Interviewer: How does this 66-residue minibinder sit on its target, the 5'-deoxynucleotidase HDDC2 from Pancrustacea?

The starting design: QSESEDEEKKKQKKRLVKLLMELAKEFESSSSSNSPVKQLLLEIIEVMFKKLKNEGSPSFFVPFLF

The target: MAAECTRYLEFFKHIGKLKHIKRTGWVHRNVKEPETISGHMYRMAIMAFLLDEKDNVNRDRVLKMSLVHDMAECIVGDLTPHCGVSDEEKHKRELSAMDHFKTLLGEKAGNEMYNMFLEYEEQKTAEAQLVKDLDKFDMILQAFEYETDQNRTSGNTVESQQSLPLADTTTT

In silico complex, binder last:
Amino acid sequence: MAAECTRYLEFFKHIGKLKHIKRTGWVHRNVKEPETISGHMYRMAIMAFLLDEKDNVNRDRVLKMSLVHDMAECIVGDLTPHCGVSDEEKHKRELSAMDHFKTLLGEKAGNEMYNMFLEYEEQKTAEAQLVKDLDKFDMILQAFEYETDQNRTSGNTVESQQSLPLADTTTT
Amino acid sequence: QSESEDEEKKKQKKRLVKLLMELAKEFESSSSSNSPVKQLLLEIIEVMFKKLKNEGSPSFFVPFLF
Repeated sequence: MAAECTRYLEFFKHIGKLKHIKRTGWVHRNVKEPETISGHMYRMAIMAFLLDEKDNVNRDRVLKMSLVHDMAECIVGDLTPHCGVSDEEKHKRELSAMDHFKTLLGEKAGNEMYNMFLEYEEQKTAEAQLVKDLDKFDMILQAFEYETDQNRTSGNTVESQQSLPLADTTTT
Repeated sequence: QSESEDEEKKKQKKRLVKLLMELAKEFESSSSSNSPVKQLLLEIIEVMFKKLKNEGSPSFFVPFLF
């Protein structure tokens, strides 16, 4: 009983770090006060409410998977290609983090989250593929918001119409 | 609050517009399914680009919004 509560507290403190960890992709792009990992996951979960019967998927599973897919980042960080970590090493670290969460949460909740993480990583179910689409869309929306709302959050007001940048050459 | 900050903001906007174009192109081309929600999200992306164009970004006339 006391030990179980201590393990739950430890899990909640890990997850709480997601409320403060800035998304690495925005940090690398010098976005001022970028969104946190939890903010990204939360909005993805909200977007799952747009799903209905015509989409032929389990909406609740898409919502839950959106919240689970990046949970390991509170331990391993938001690893991007710039971090020099292979996809295989990233997966190993994230899987180890999710296994640690399973030991904290116990078999029922722990297995649910662990298996949902694996389903997302395998990208074979329609639900997992939709979560990936929501992940990409949320980043698009976030970029759009930074482009259009930057003047409001910077403290100095600049007419957004004047400062939109020229389209550059290809990325890379 | 100097010229240095203004120049950095312009560079940041350029990087964001470039990123937004790349992400939208990848999202459109990487279709896993033609689900109704995927089509809705594509339409919302079109609204985003239309707003960027109407806000006086002539240099943002990009092939993506063909």

Designer: Its two helices lay hydrophobic side chains against target Phe137, Ile140 and Phe144, which line one face of a target helix. The binder's first helix also reaches target Trp26 and Arg29, while the second begins beside target Leu51, Lys54 and Asp55. All structures and binding effects here are computed, and would need confirming by experiment.

Interviewer: What do the binder mutations Q12S and L41Q do?

Designer: They bring a large predicted loss, with no reliable pose. Gln12 only grazes the target, but Leu41 in the second helix rests on target Phe137. A polar amide may suit that ring poorly, though the two mutations aren't separated.

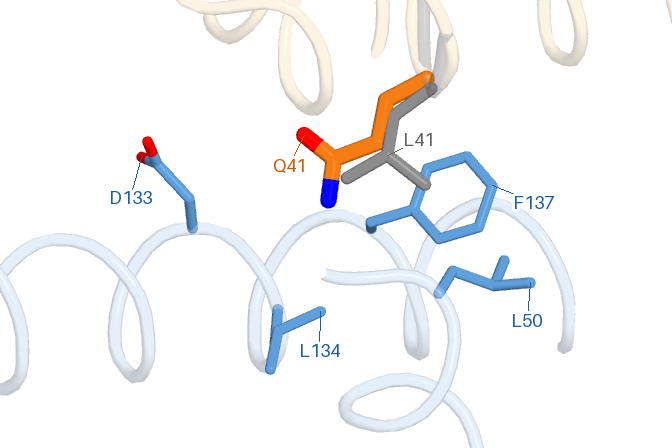
L41Q, with the old side chain gray, the new one orange, and target Leu50, Asp133, Leu134 and Phe137 blue. Only one of the repeated predictions is pictured each time, with dashes for its possible hydrogen bonds; the description keeps to bonds found in a majority of the models.

Interviewer: And E8K with A24L?

Designer: The predicted effect is negative. Both sit in the first helix, where position 8 has no steady contact. Leu24 presses on target Ile140, which alanine only brushes, but the pose shifts and binder Val17 leaves target Glu147. Leucine may be too bulky here.

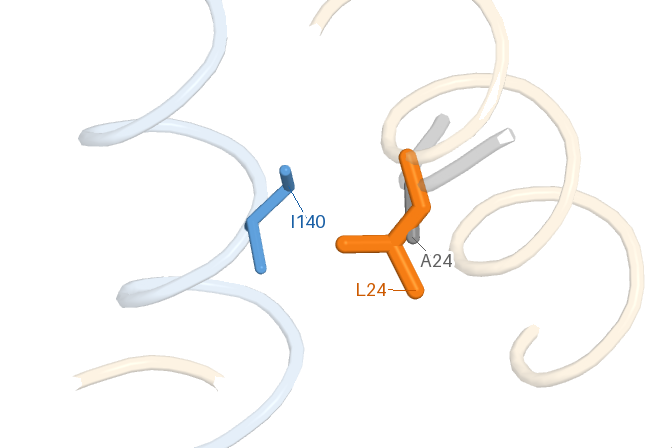
A24L beside target Ile140.

Interviewer: What about A24S with N54A?

Designer: That is a predicted gain, so this mutant becomes the working design, the base for further mutations. Ser24 stays small and just brushes target Ile140, and binder position 54 has no steady contact either way. Binder Lys13 gains a salt bridge to target Glu147, which may help, though neither mutation's own contacts explain it.

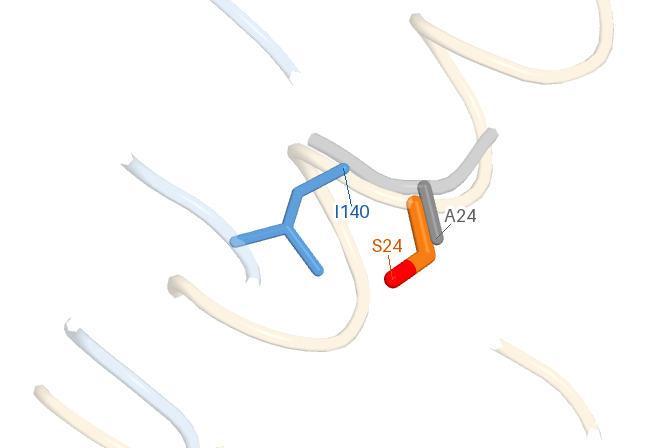
A24S beside target Ile140.

Interviewer: How do Q12M and F27I fare?

Designer: They are predicted to impair binding. Met12 rests on target Arg29 but lacks the hydrogen bond that glutamine makes to that residue's backbone in the working design. Ile27 touches target Lys136 but loses Ile140, which the longer phenylalanine reaches. The pose shifts, and despite a new salt bridge, the first helix loses contacts with target Trp26, Phe144 and Tyr146.

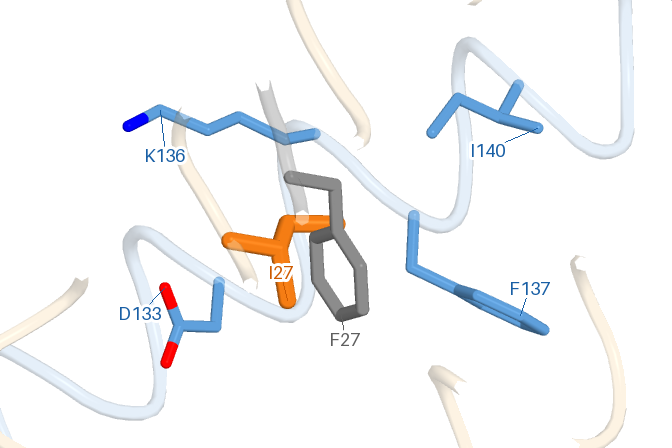
F27I among target Asp133, Lys136, Phe137 and Ile140.

Interviewer: And S32D with L52F?

Designer: The predicted loss is large, and the binder cannot be placed with confidence. Ser32, in the connecting loop, hydrogen-bonds to target Asp133, which an aspartate could repel. Leu52, in the second helix, lies against target Phe144, where a ring might crowd. Either could be responsible.

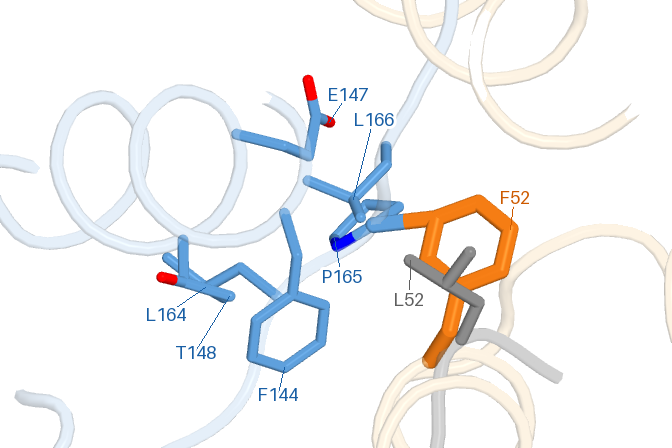
L52F near target Phe144, Glu147 and Thr148.

Interviewer: What comes of L41E and F66T?

Designer: They are predicted to be very harmful, leaving no dependable pose. Phe66, at the binder's end, has no lasting contact, so suspicion falls on putting a charge where Leu41 meets target Phe137. That would fit the earlier mutant with glutamine there.

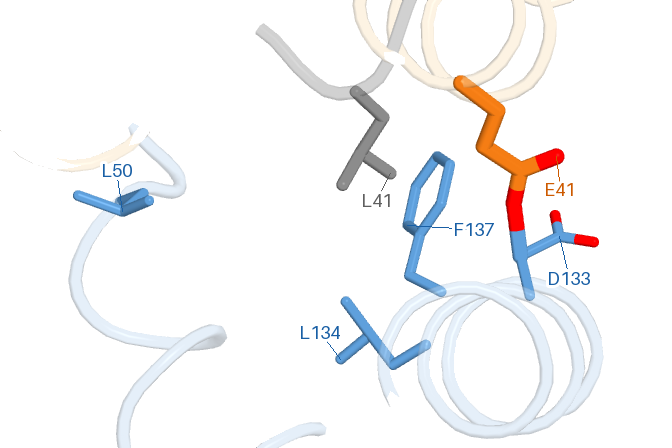
L41E with target Leu50, Asp133, Leu134 and Phe137.

Interviewer: And L19Y with F64H?

Designer: That pair is predicted to be harmless, but brings no gain and isn't kept. Tyr19, in the first helix, lies against target Trp26 and Arg29 as leucine does, suggesting room for a ring. Neither residue at binder position 64 holds a contact.

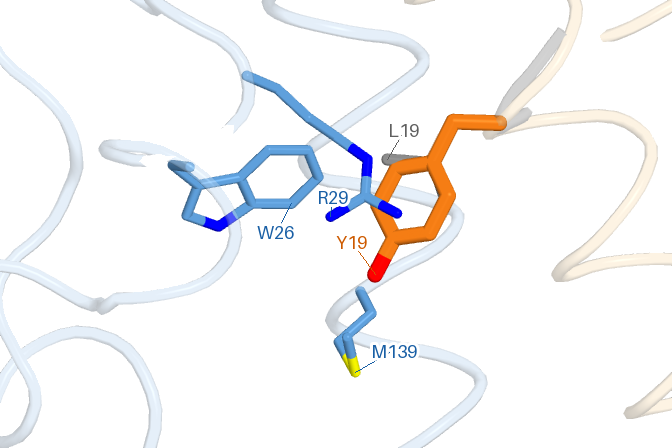
L19Y beside target Trp26, Arg29 and Met139.

Interviewer: What about L23H and K38Y?

Designer: They give a predicted loss. His23 keeps leucine's contacts with target Met139 and Ile140, Tyr38 leans on target Asp133 where lysine only grazes it, and the pose shifts. My inference is that polar histidine suits its two hydrophobic neighbours less well.

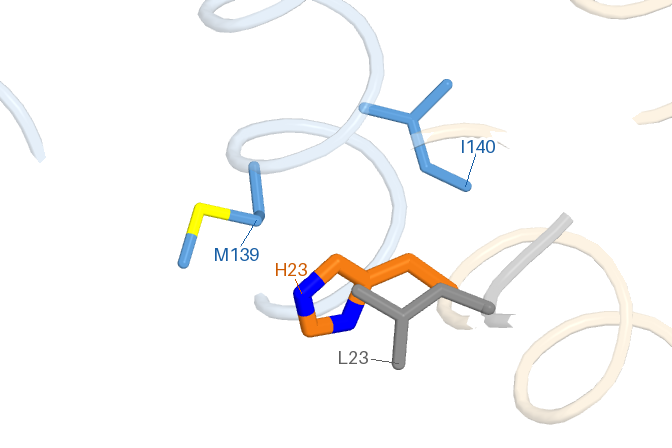
L23H beside target Met139 and Ile140.

Interviewer: How does the mutant with F27R and M48Q do?

Designer: The predicted effect is strongly negative, and no trustworthy pose emerges. Phe27 and Met48, one from each binder helix, both cover target Phe137 and Ile140, and Met48 also reaches target Leu141 and Phe144. Charged or polar replacements probably pay heavily to shed water against that patch.

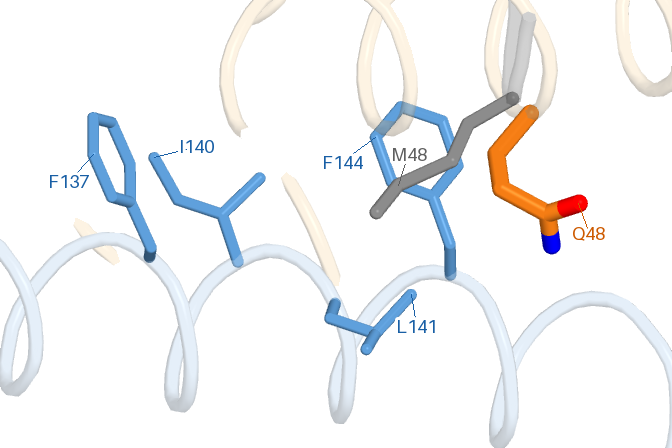
M48Q among target Phe137, Ile140, Leu141 and Phe144.

Interviewer: And K13L with M48F?

Designer: They are predicted to impair binding severely, with the pose left uncertain. Leucine cannot make Lys13's salt bridge to target Glu147, and a rigid ring may not fit where the flexible Met48 does. The two effects can't be told apart here.

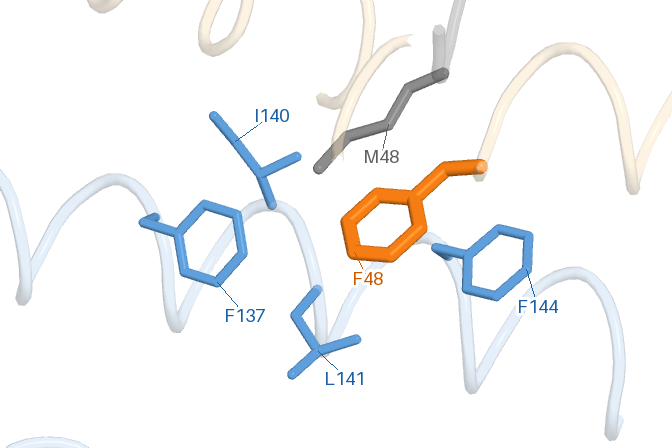
M48F among target Phe137, Ile140, Leu141 and Phe144.

Interviewer: What happens with P36F and F66Q?

Designer: This mutant is predicted to be very harmful, and finds no settled position on the target. Pro36 sits at the start of the binder's second helix, against target Lys54 and Asp55, while Phe66 holds no contact. Proline is compact and restrains the backbone, so a large aromatic replacement could crowd the target or loosen the start of the helix.

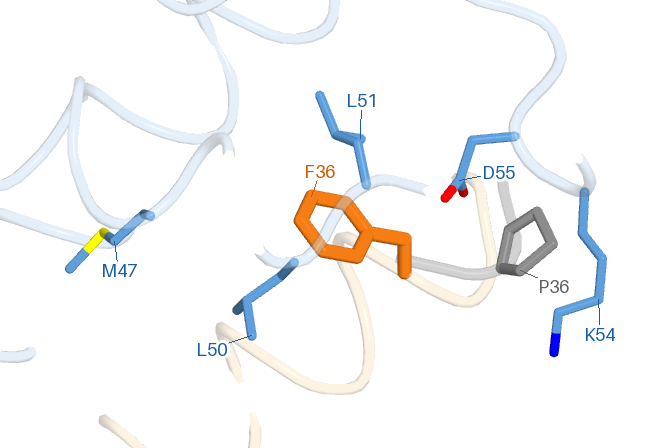
P36F laid onto the working design's pose, near target Leu50, Leu51, Lys54 and Asp55.

Interviewer: What about M48L with F64E?

Designer: Again there is a large predicted loss and no credible pose. Binder Phe64 has no steady contact, which points toward position 48 without proving it. Leucine is hydrophobic too, so methionine's long, unbranched shape may be what matters between target Phe137 and Phe144.

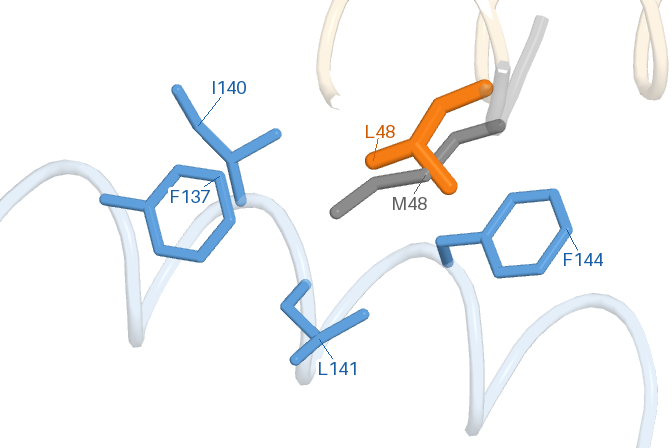
M48L among target Phe137, Ile140, Leu141 and Phe144.

Interviewer: How do P36E and L41I fare?

Designer: Their predicted effect is negative. Glu36 forms a salt bridge with target Lys54, but also brings its charge close to target Asp55. The pose shifts, and binder Val37 loses both its contact with target Leu51 and its backbone hydrogen bond to Asp55. Ile41 still meets target Phe137, so repulsion at position 36 is a plausible cause, though isoleucine's different branching could contribute.

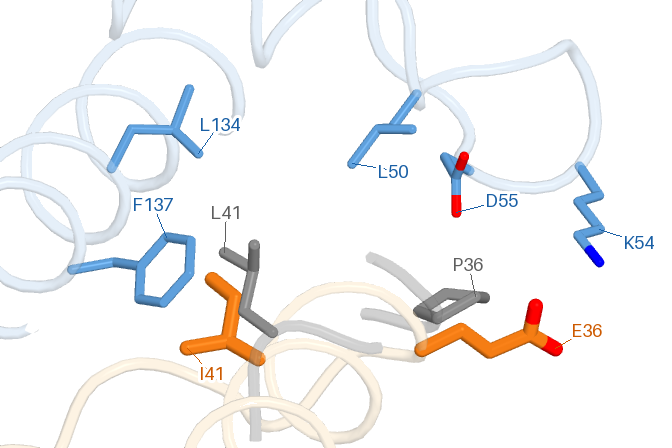
P36E and L41I with target Lys54, Asp55 and Phe137.

Interviewer: And R15D with F27W?

Designer: The pair is predicted to be harmful. Trp27 retains phenylalanine's contacts and adds target Lys136. Further back along the first helix, Asp15 gives up arginine's light touch on target Arg29 and Asn30, and binder Lys13 loses its salt bridge to target Glu147. That loss may outweigh anything the larger ring adds, but it is unclear which mutation causes it.

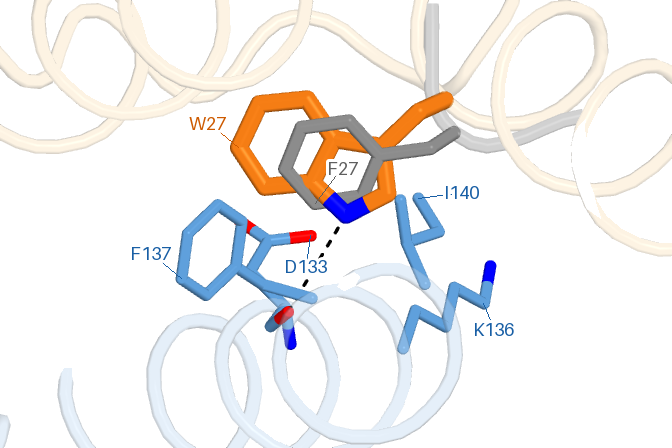
F27W among target Asp133, Lys136, Phe137 and Ile140.

Interviewer: What comes of V37L and E55A?

Designer: They are predicted to improve binding, and both join the working design. Leu37, early in the second helix, keeps the contact with target Leu51 and the backbone hydrogen bond to target Asp55, while its packing moves from Asp55 to target Leu50. A longer side chain reaching a second leucine is a plausible benefit. Binder Glu55 only skims target Thr148 and alanine holds no contact there, though its share isn't isolated.

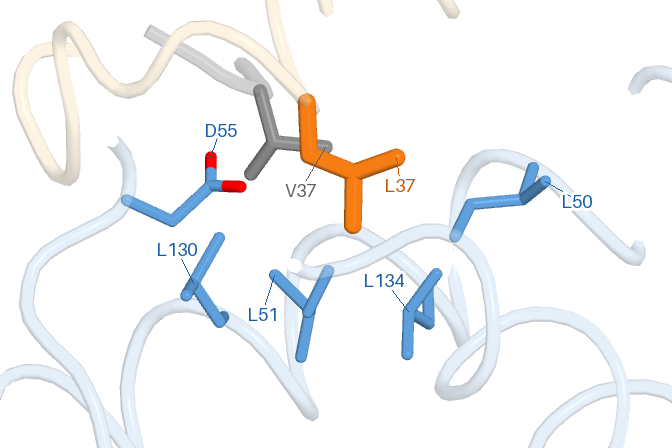
V37L beside target Leu50, Leu51 and Asp55.

Interviewer: What about F27I with M48K?

Designer: The result is a large predicted loss, without a reliable pose. Both mutations alter residues on the central hydrophobic patch. The earlier mutant containing F27I still docks, although in a different background, so I suspect lysine does the further damage. It is long and unbranched like methionine, but would put a charge among target Phe137, Leu141 and Phe144.

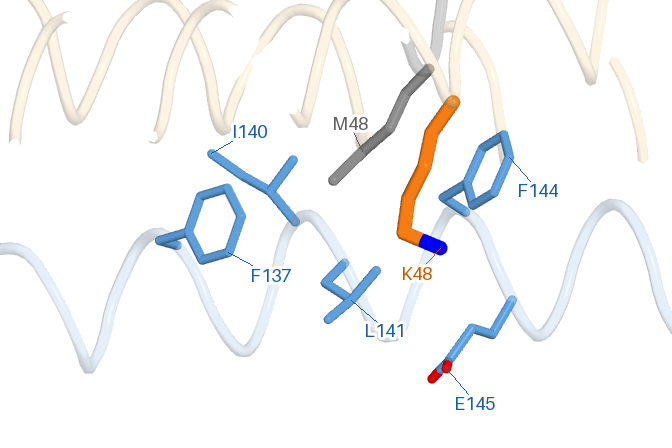
M48K laid onto the working design's pose, among target Phe137, Ile140, Leu141 and Phe144.

Interviewer: And K14R with P36L?

Designer: These are predicted to impair binding. Binder position 14 makes no lasting contact with either side chain. Leu36 still touches target Lys54 and makes a backbone hydrogen bond to target Asp55, but no longer nestles against that aspartate, and binder Lys38 loses target Asp133. Along with the phenylalanine and glutamate mutants, this suggests that proline's shape suits the spot.

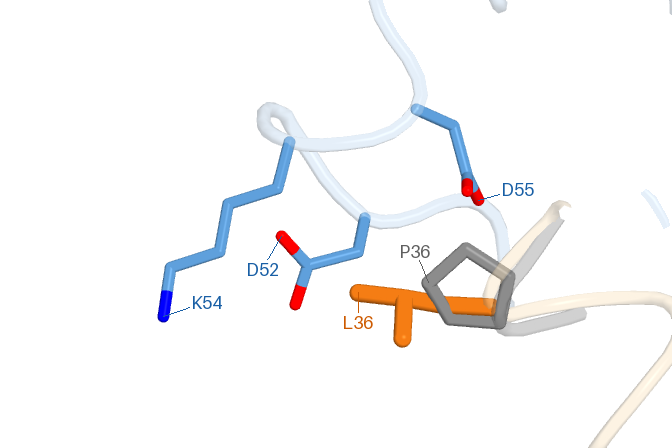
P36L beside target Asp52, Lys54 and Asp55.

Interviewer: What do S32T and K38Y do?

Designer: The predicted effect is neutral, so the working design stays as it is. In the loop, Thr32 loses serine's hydrogen bond to target Asp133 and only grazes target Gln129. Tyr38 also meets Asp133 more lightly than lysine does. These contacts seem dispensable, which supports suspecting histidine in the earlier mutant with L23H and K38Y.

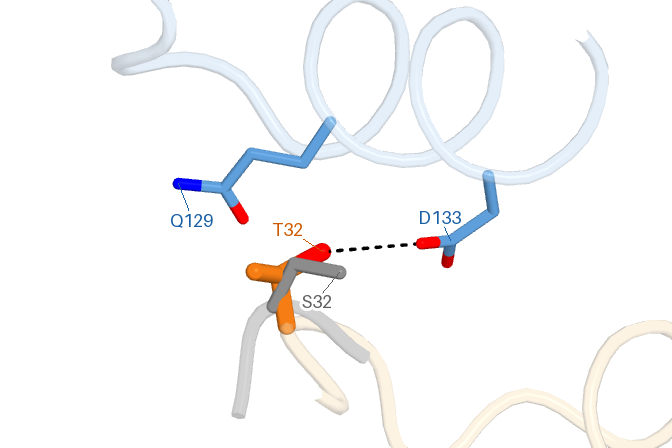
S32T beside target Gln129 and Asp133.

Interviewer: How do L20F and S33T fare?

Designer: Their predicted effect is positive, and both are kept. Phe20, in the first helix, retains leucine's contact with target Phe144 and trades target Ala143 for Ile140. Loop position 33 only brushes the target before and after. The pose shifts, with binder Gln12 gaining a hydrogen bond to the backbone of target Asn30 and binder Lys38 leaving target Asp133. The ring may cover the hydrophobic patch better, though the credit can't be divided.

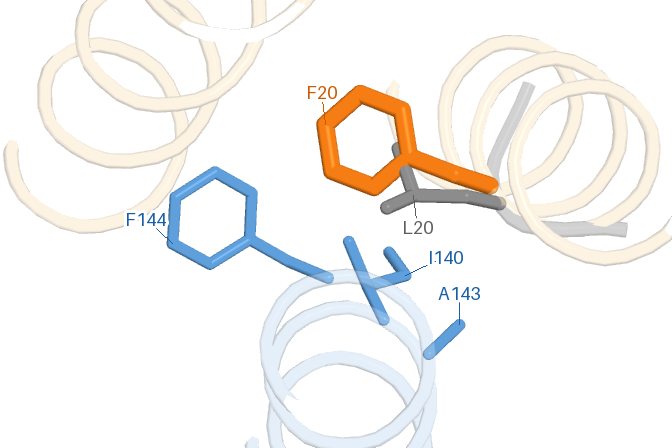
L20F among target Ile140, Ala143 and Phe144.

Interviewer: Which design comes out best overall?

Designer: The one carrying L20F, A24S, S33T, V37L, N54A and E55A. It shows a large predicted gain over the start, and its interface is modelled with confidence.

Its sequence: QSESEDEEKKKQKKRLVKLFMELSKEFESSSSTNSPLKQLLLEIIEVMFKKLKAAGSPSFFVPFLF

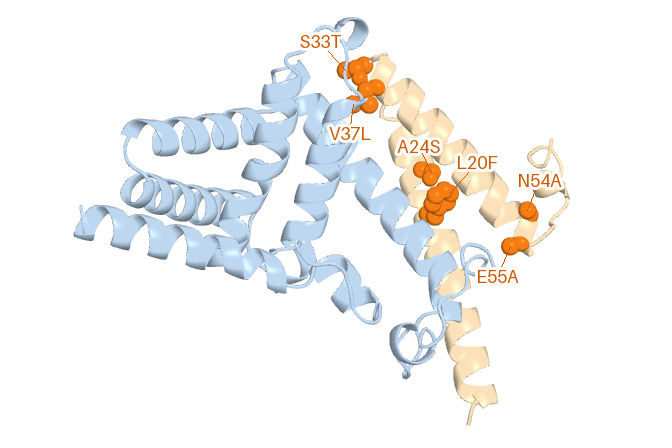
The whole final complex, with the target pale blue, the binder pale orange, and side chains that differ from the start as orange spheres.

Interviewer: So what does this target want from a binder?

Designer: The predictions favor close hydrophobic cover of target Phe137, Ile140 and Phe144, supplied by binder Phe20, Leu23, Phe27, Leu41, Ile44, Ile45, Met48 and Leu52. Position 48 looks especially particular, since every mutant replacing its methionine shows a large predicted loss, although always alongside another mutation. Binder position 24 appears to need a small side chain, while position 19 accepts leucine or tyrosine.

Around that core, the predictions favor binder Pro36 against target Lys54 and Asp55, and binder Leu37 against target Leu50 and Leu51. At the other end, they favor binder Gln12 hydrogen-bonding to the target backbone and binder Lys13 pairing with target Glu147. They argue against polar or charged side chains in the core, acidic ones beside target Asp55 and perhaps Asp133, and extra bulk that adds one contact at the cost of others.